# Nanobody mutations at the interface with TsaE

A single tryptophan, set in a helix among aliphatic and charged side chains, marks the site that this nanobody faces on TsaE, a tRNA threonylcarbamoyladenosine biosynthesis protein from Flavobacteriales. All structures and binding outcomes here come from models, and none has been measured.

Target sequence: MFFKYHLEEIKAAANYLDKNIQTSIVCFNGPMGSGKTTLISALCSKWNVKDLVSSPTFSIVNQYEILNKGSLFHFDFYRLNSIEEALDIGVEEYLDSGSICLIEWGERIKRLLPENINIVELILEENDFRTLKISHK

Starting nanobody: QLQLVESGGGLVQAGGSMRLSCAASGTISRYSVGWHRQAPGKQRELVAKILLWLISYDDSVKGRFTISRDNTKNTVYLQMNSLKVEDTAVYYCAAIRLSEGIETYWGQGTQVTVSS

Computed backbone of the complex, before any changes:
Amino acid sequence: MFFKYHLEEIKAAANYLDKNIQTSIVCFNGPMGSGKTTLISALCSKWNVKDLVSSPTFSIVNQYEILNKGSLFHFDFYRLNSIEEALDIGVEEYLDSGSICLIEWGERIKRLLPENINIVELILEENDFRTLKISHK
Amino acid sequence: QLQLVESGGGLVQAGGSMRLSCAASGTISRYSVGWHRQAPGKQRELVAKILLWLISYDDSVKGRFTISRDNTKNTVYLQMNSLKVEDTAVYYCAAIRLSEGIETYWGQGTQVTVSS
């Protein structure tokens, strides 16, 4: 399942993603600079997250509340040194919480990820285009 | 195996309202539920879904359609107001298990026809 978009079309990419996500845990894969955080921010905006969404690279996780609805967790494991560090912050508790989890660099905690997740791959294209691919694992 | 049965479709004049129901054969509280539609010659498209606390609508129906669920009755609803001829389609109920491997269950569909 593929969708090509220009960076200026980030709202269309977020709309496509919102329509096609099937799971509460979503991993965003792609190289640095592929636009994972930008896409996550646009998706959260579509979901009426009022806070400025930015990468939690140093804190590993940010929590956002949707007034009178629920919680959303945004993870970035780029700087994770070991899987024990993820266990120490309680990653498994977040994944089992029944909340929405949006994960950057999830391959760093691959063995902690459950089977029922969506994978969003971002493929960097020429001229500021991206291709996103949604799959299930 | 979860079974889904849609009802409530039929013929309605433009500007009118209609409510679709989807009865499930078992507990749906642990599922993402939604409505899709397919117009003649078109691909099936999402209309509305509930994923945990997230409710999402296609832009073409936002403000006119409301999805809801009653977990005690294992039923999903789609309230459709201000209907347009463009809403004419077969409407399908879907349920996707949120835990343990993805399994998607579809109803057989109910026809909605909006006349001008």

Residues are numbered sequentially along each chain, without an antibody numbering scheme. Each mutant is made from, and compared with, the working design, the best nanobody up to that point.

## 1. p.Leu51Asn

With p.Leu51Asn, predicted binding is reduced, and the starting design stays. In CDR2, Leu51 rests against target loop residues Thr23 and Ile100. The mutant has no reliably modelled complex, but a polar amide is probably a poor substitute for leucine against these carbon-rich side chains.

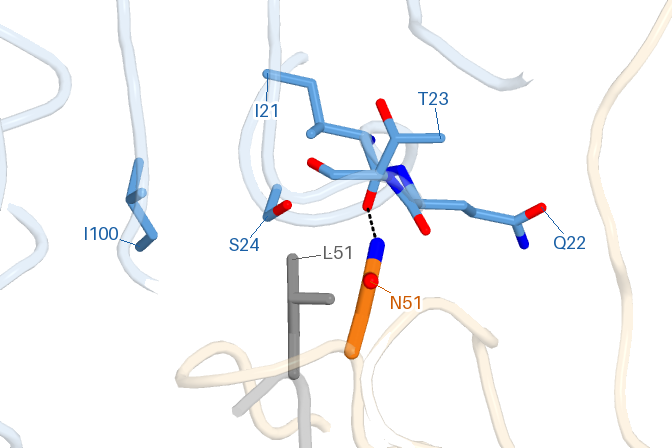
The p.Leu51Asn mutation, with the old side chain gray, the new one orange, and target Ile21, Gln22, Thr23, Ser24 and Ile100 blue. The close-ups each come from a single predicted structure, whose polar contacts are dashed; only those that persist from model to model count as bonds in the text.

## 2. p.Ser56Thr + p.Leu98Thr

The pair p.Ser56Thr + p.Leu98Thr is predicted to boost binding greatly, and both mutations enter the working design. In CDR2, Thr56 keeps serine's hydrogen bond to target Asp18 and adds packing against Asp18 and Lys19, plausibly through its extra methyl group. In CDR3, Leu98 makes a backbone hydrogen bond to target Asn116, whereas Thr98 only grazes that residue and target Gln22 to Ser24. Binder Leu51 also gains contact with target Ile21. This comparison cannot divide the credit between the mutations.

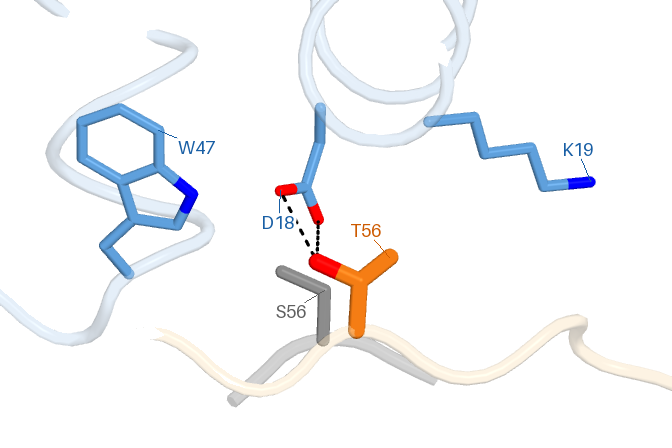
The p.Ser56Thr mutation beside target Asp18, Lys19 and Trp47.

## 3. p.Leu52Phe + p.Thr98Arg

Predicted affinity decreases sharply with p.Leu52Phe + p.Thr98Arg, so neither is kept. Leu52 of CDR2 lies against target Ser24, Ser99 and Ile100, while binder Thr98 makes only glancing contacts. Both replacements are larger and might crowd the target loops, but the mutant cannot be placed with confidence, and either could be responsible.

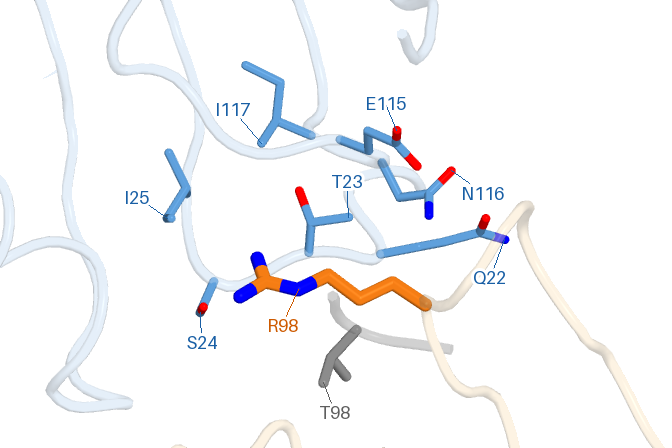
The p.Thr98Arg mutation with target Gln22 to Ile25 and Glu115 to Ile117.

## 4. p.Lys49His

The p.Lys49His mutation is predicted to diminish binding greatly and is discarded. Lys49 of CDR2 hydrogen-bonds to the target backbone at Asp18, Lys19 and Ile21, and also leans on Lys19. No dependable arrangement emerges for the mutant. Histidine, shorter and mostly uncharged, probably cannot replace an ammonium group that reaches several backbone carbonyls.

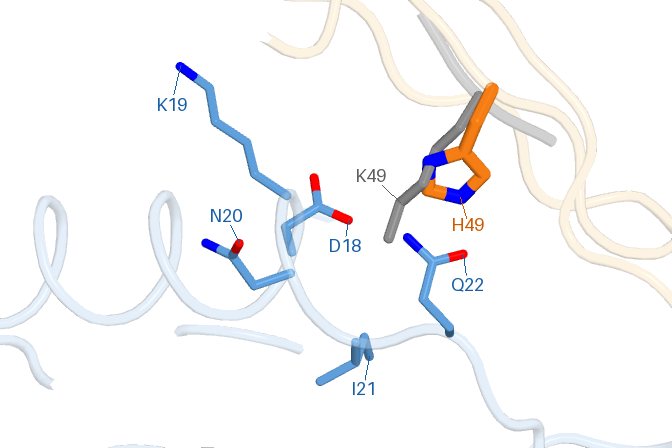
The p.Lys49His mutant laid onto the earlier design's pose, with target Asp18 to Gln22.

## 5. p.Leu54Ile

With p.Leu54Ile, predicted binding is improved, and this mutant becomes the working design. Either side chain at this CDR2 position contacts target Trp47, the site's tryptophan, and Ile100. Binder Trp53 gains packing against target Trp47, as does binder Ile102 against target Asn116, while binder Leu52 and Trp53 lose target Ser24 and Gly70, respectively. Branching closer to the backbone may let the hydrophobic cluster settle more snugly.

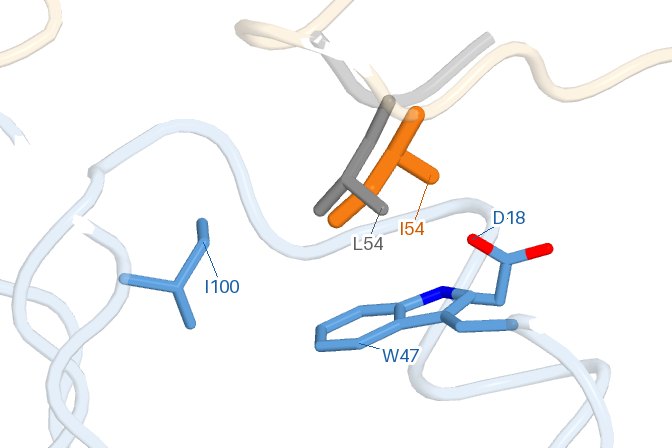
The p.Leu54Ile mutation near target Asp18, Trp47 and Ile100.

## 6. p.Leu51Phe

For p.Leu51Phe, predicted affinity decreases steeply, and leucine is retained. Binder Leu51 now sits against target Ile21, Gln22 and Thr23, whereas the mutant's placement is uncertain. Taken with the asparagine result, this suggests a need for both nonpolar character and moderate size.

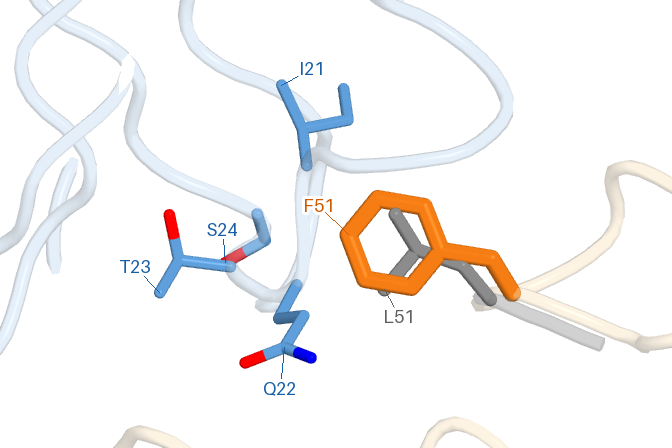
The p.Leu51Phe mutation alongside target Ile21 to Ser24.

## 7. p.Thr56Ser

The reversion p.Thr56Ser is predicted to diminish binding, so threonine stays. Binder Ser56 preserves the hydrogen bond to target Asp18 but gives up packing against Asp18 and Lys19. New contacts from binder Leu52, Trp53 and Thr98 apparently do not compensate. This mutant isolates position 56 and supports a contribution from threonine's methyl group.

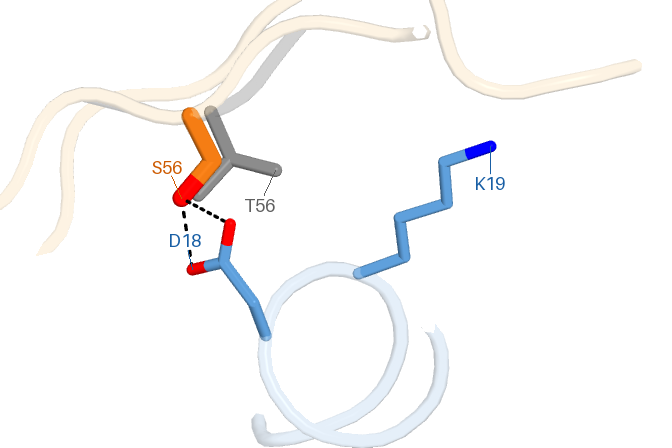
The p.Thr56Ser mutation with target Asp18 and Lys19.

## 8. p.Glu100Gly

Predicted affinity increases with p.Glu100Gly, which joins the working design. In CDR3, Glu100 hardly reaches target Asn116, whereas Gly100 makes a backbone hydrogen bond to it. Binder Leu51 loses contact with target Thr23. Glycine allows backbone angles that other residues resist, which may help the loop turn toward the asparagine.

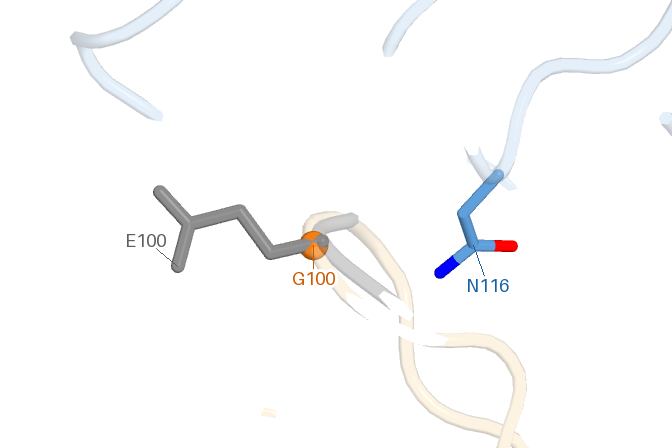
The p.Glu100Gly mutation next to target Asn116.

## 9. p.Ile102Gly

With p.Ile102Gly, predicted binding is greatly reduced, and the mutation is dropped. Ile102 of CDR3 packs against target Asn116, His136 and Lys137, but glycine only brushes the first two. Binder Ser99 also loses its backbone hydrogen bond to target Asn116. Although binder Ile96 picks up contact with target His136, the missing side chain seems to be an important anchor for the loop.

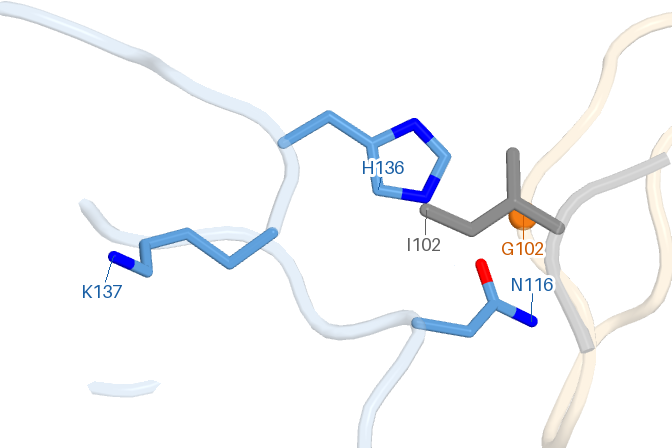
The p.Ile102Gly mutation with target Asn116, His136 and Lys137.

## 10. p.Gly100Tyr

The p.Gly100Tyr mutation is predicted to diminish binding severely and is not kept. The backbone hydrogen bond from binder Gly100 to target Asn116 gives way to a marginal contact, although CDR2 gains packing against target Thr23, Ser24 and Ile100. Tyrosine probably restricts the CDR3 backbone while finding little surface for its ring.

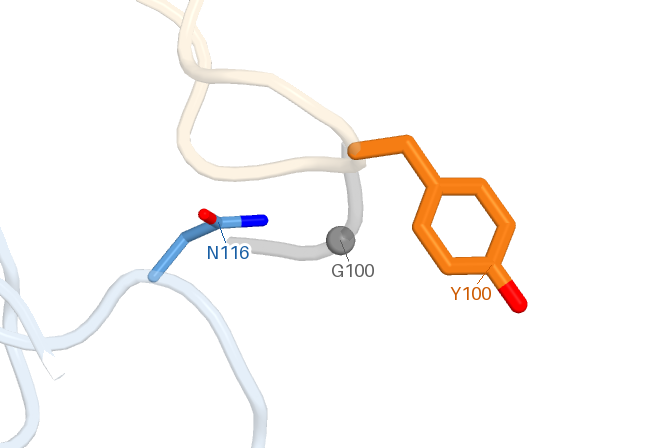
The p.Gly100Tyr mutation and target Asn116, with the old binder laid onto the new pose.

## 11. p.Trp53Val + p.Gly100Asn

For p.Trp53Val + p.Gly100Asn, predicted affinity decreases sharply, and the working design stands. In CDR2, Trp53 spans target Trp47, Ile66 and Lys69, while valine reaches only Lys69, through packing and a backbone hydrogen bond. Binder Asn100 rests against target Asn116, but the backbone hydrogen bonds to that residue from binder positions 97, 99, 100 and 101 all disappear. Both loops lose contacts, so neither mutation can be singled out.

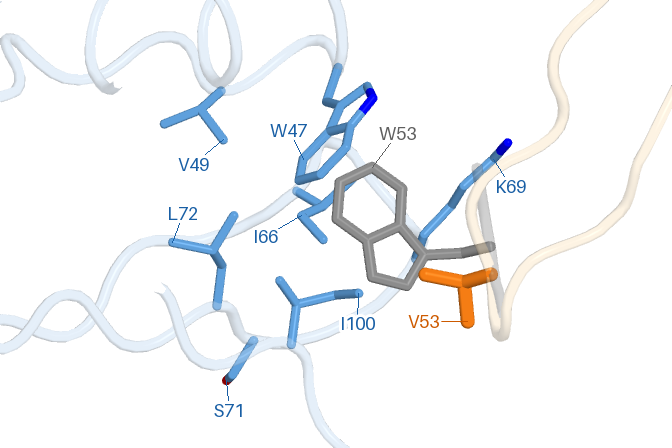
The p.Trp53Val mutation among target residues including Trp47, Ile66, Lys69 and Ile100.

## 12. p.Ile96Lys

Predicted binding is reduced by p.Ile96Lys, which is set aside. Like isoleucine, lysine at this CDR3 position contacts target Gln22, and it adds a hydrogen bond to target Asn116. However, binder Ser99 and Gly100 lose their backbone bonds to that asparagine, suggesting that one new bond displaces a more useful pair.

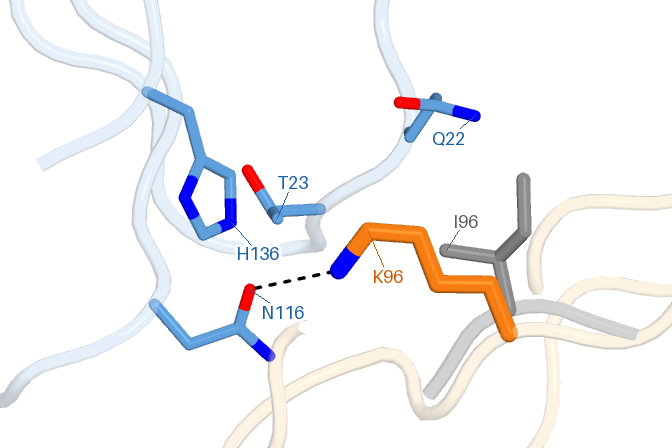
The p.Ile96Lys mutation near target Gln22, Thr23, Asn116 and His136.

## 13. p.Gly100Ile

With p.Gly100Ile, predicted affinity decreases greatly, and glycine remains. The new isoleucine only skims target Glu115, and binder positions 99 and 100 lose their backbone hydrogen bonds to target Asn116. Acidic, aromatic and branched residues all rank below glycine here, consistent with a need for backbone freedom or for space.

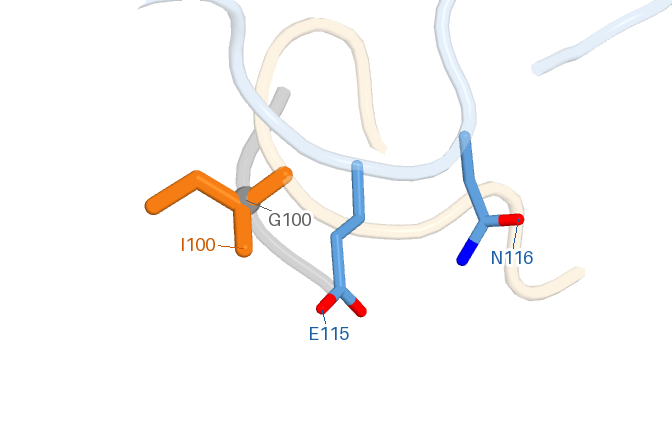
The p.Gly100Ile mutation beside target Glu115 and Asn116.

## 14. p.Lys49Tyr + p.Thr98Phe

Together, p.Lys49Tyr + p.Thr98Phe are predicted to diminish binding greatly, and neither is carried forward. In the working design, binder Lys49 bonds to the backbone of target Asp18 and Ile21, and binder Thr98 now makes backbone hydrogen bonds with target Ser24. The mutant yields no trustworthy complex. Aromatic bulk could disrupt either set of bonds, but the two effects cannot be separated.

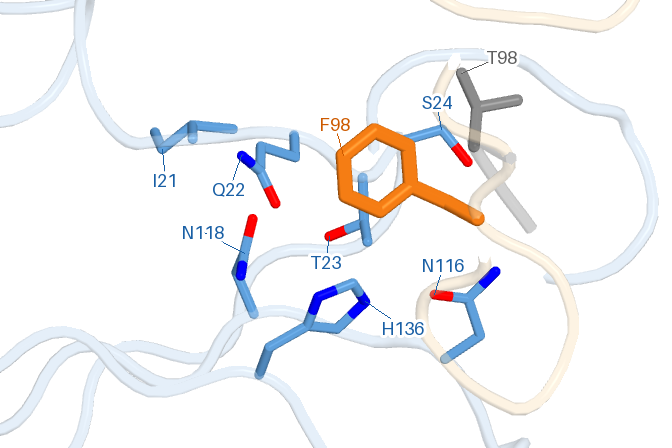
The p.Thr98Phe mutation laid onto the earlier design's pose, with target Ile21 to Ser24, Asn116, Asn118 and His136.

## 15. p.Lys49Trp

With p.Lys49Trp, predicted binding is severely reduced, and lysine is retained. The mutant's orientation on the target is unresolved. Like histidine, tryptophan probably cannot reproduce the way binder Lys49 runs along target Lys19 and presents a charged tip to the backbone of Asp18 and Ile21.

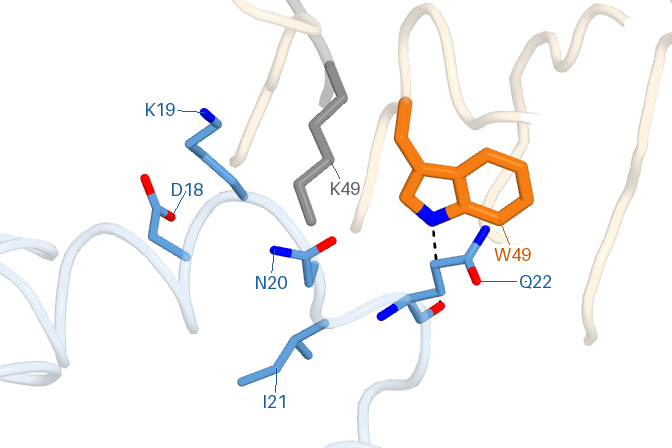
The p.Lys49Trp mutation with target Asp18 to Gln22.

## Final design and interface requirements

The best design overall is mutant 8, which carries p.Leu54Ile + p.Ser56Thr + p.Leu98Thr + p.Glu100Gly. Its predicted binding is greatly improved over the start, and its interface is modelled with confidence.

Final nanobody: QLQLVESGGGLVQAGGSMRLSCAASGTISRYSVGWHRQAPGKQRELVAKILLWIITYDDSVKGRFTISRDNTKNTVYLQMNSLKVEDTAVYYCAAIRTSGGIETYWGQGTQVTVSS

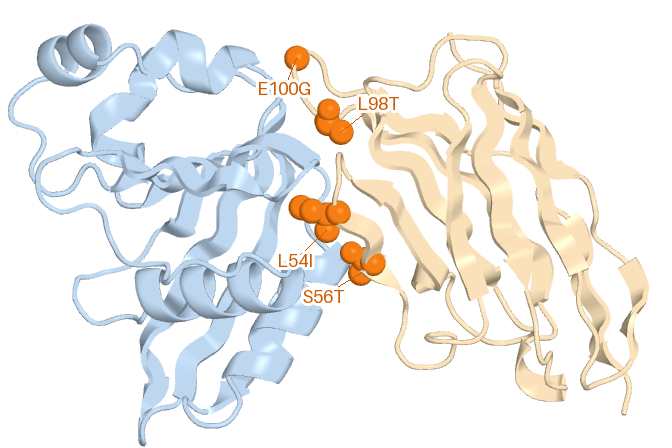
The whole final complex, with the target pale blue, the binder pale orange and the side chains that differ from the start as orange spheres.

In CDR2, the predictions favor a hydrophobic cluster of Leu51, Leu52, Trp53 and Ile54 over target Ile21, Trp47, Ile66 and Ile100. Beside it, they favor a long, flexible hydrogen-bond donor at binder position 49 to reach the target backbone, and threonine at position 56 to combine hydrogen bonding with packing. Binder Asp58 forms a salt bridge with target Lys19, though no mutant tests it.

In CDR3, the predictions favor recognition through the backbone: binder Arg97, Ser99, Gly100 and Gly101 bond to target Asn116, and binder Thr98 to target Ser24. This arrangement does best with glycine at binder position 100 and aliphatic support from binder Ile96 and Ile102. The changes they disfavor in the binder are rings at position 49, an amide or aromatic side chain at 51, lysine at 96, added bulk at 100 and loss of the side chain at 102.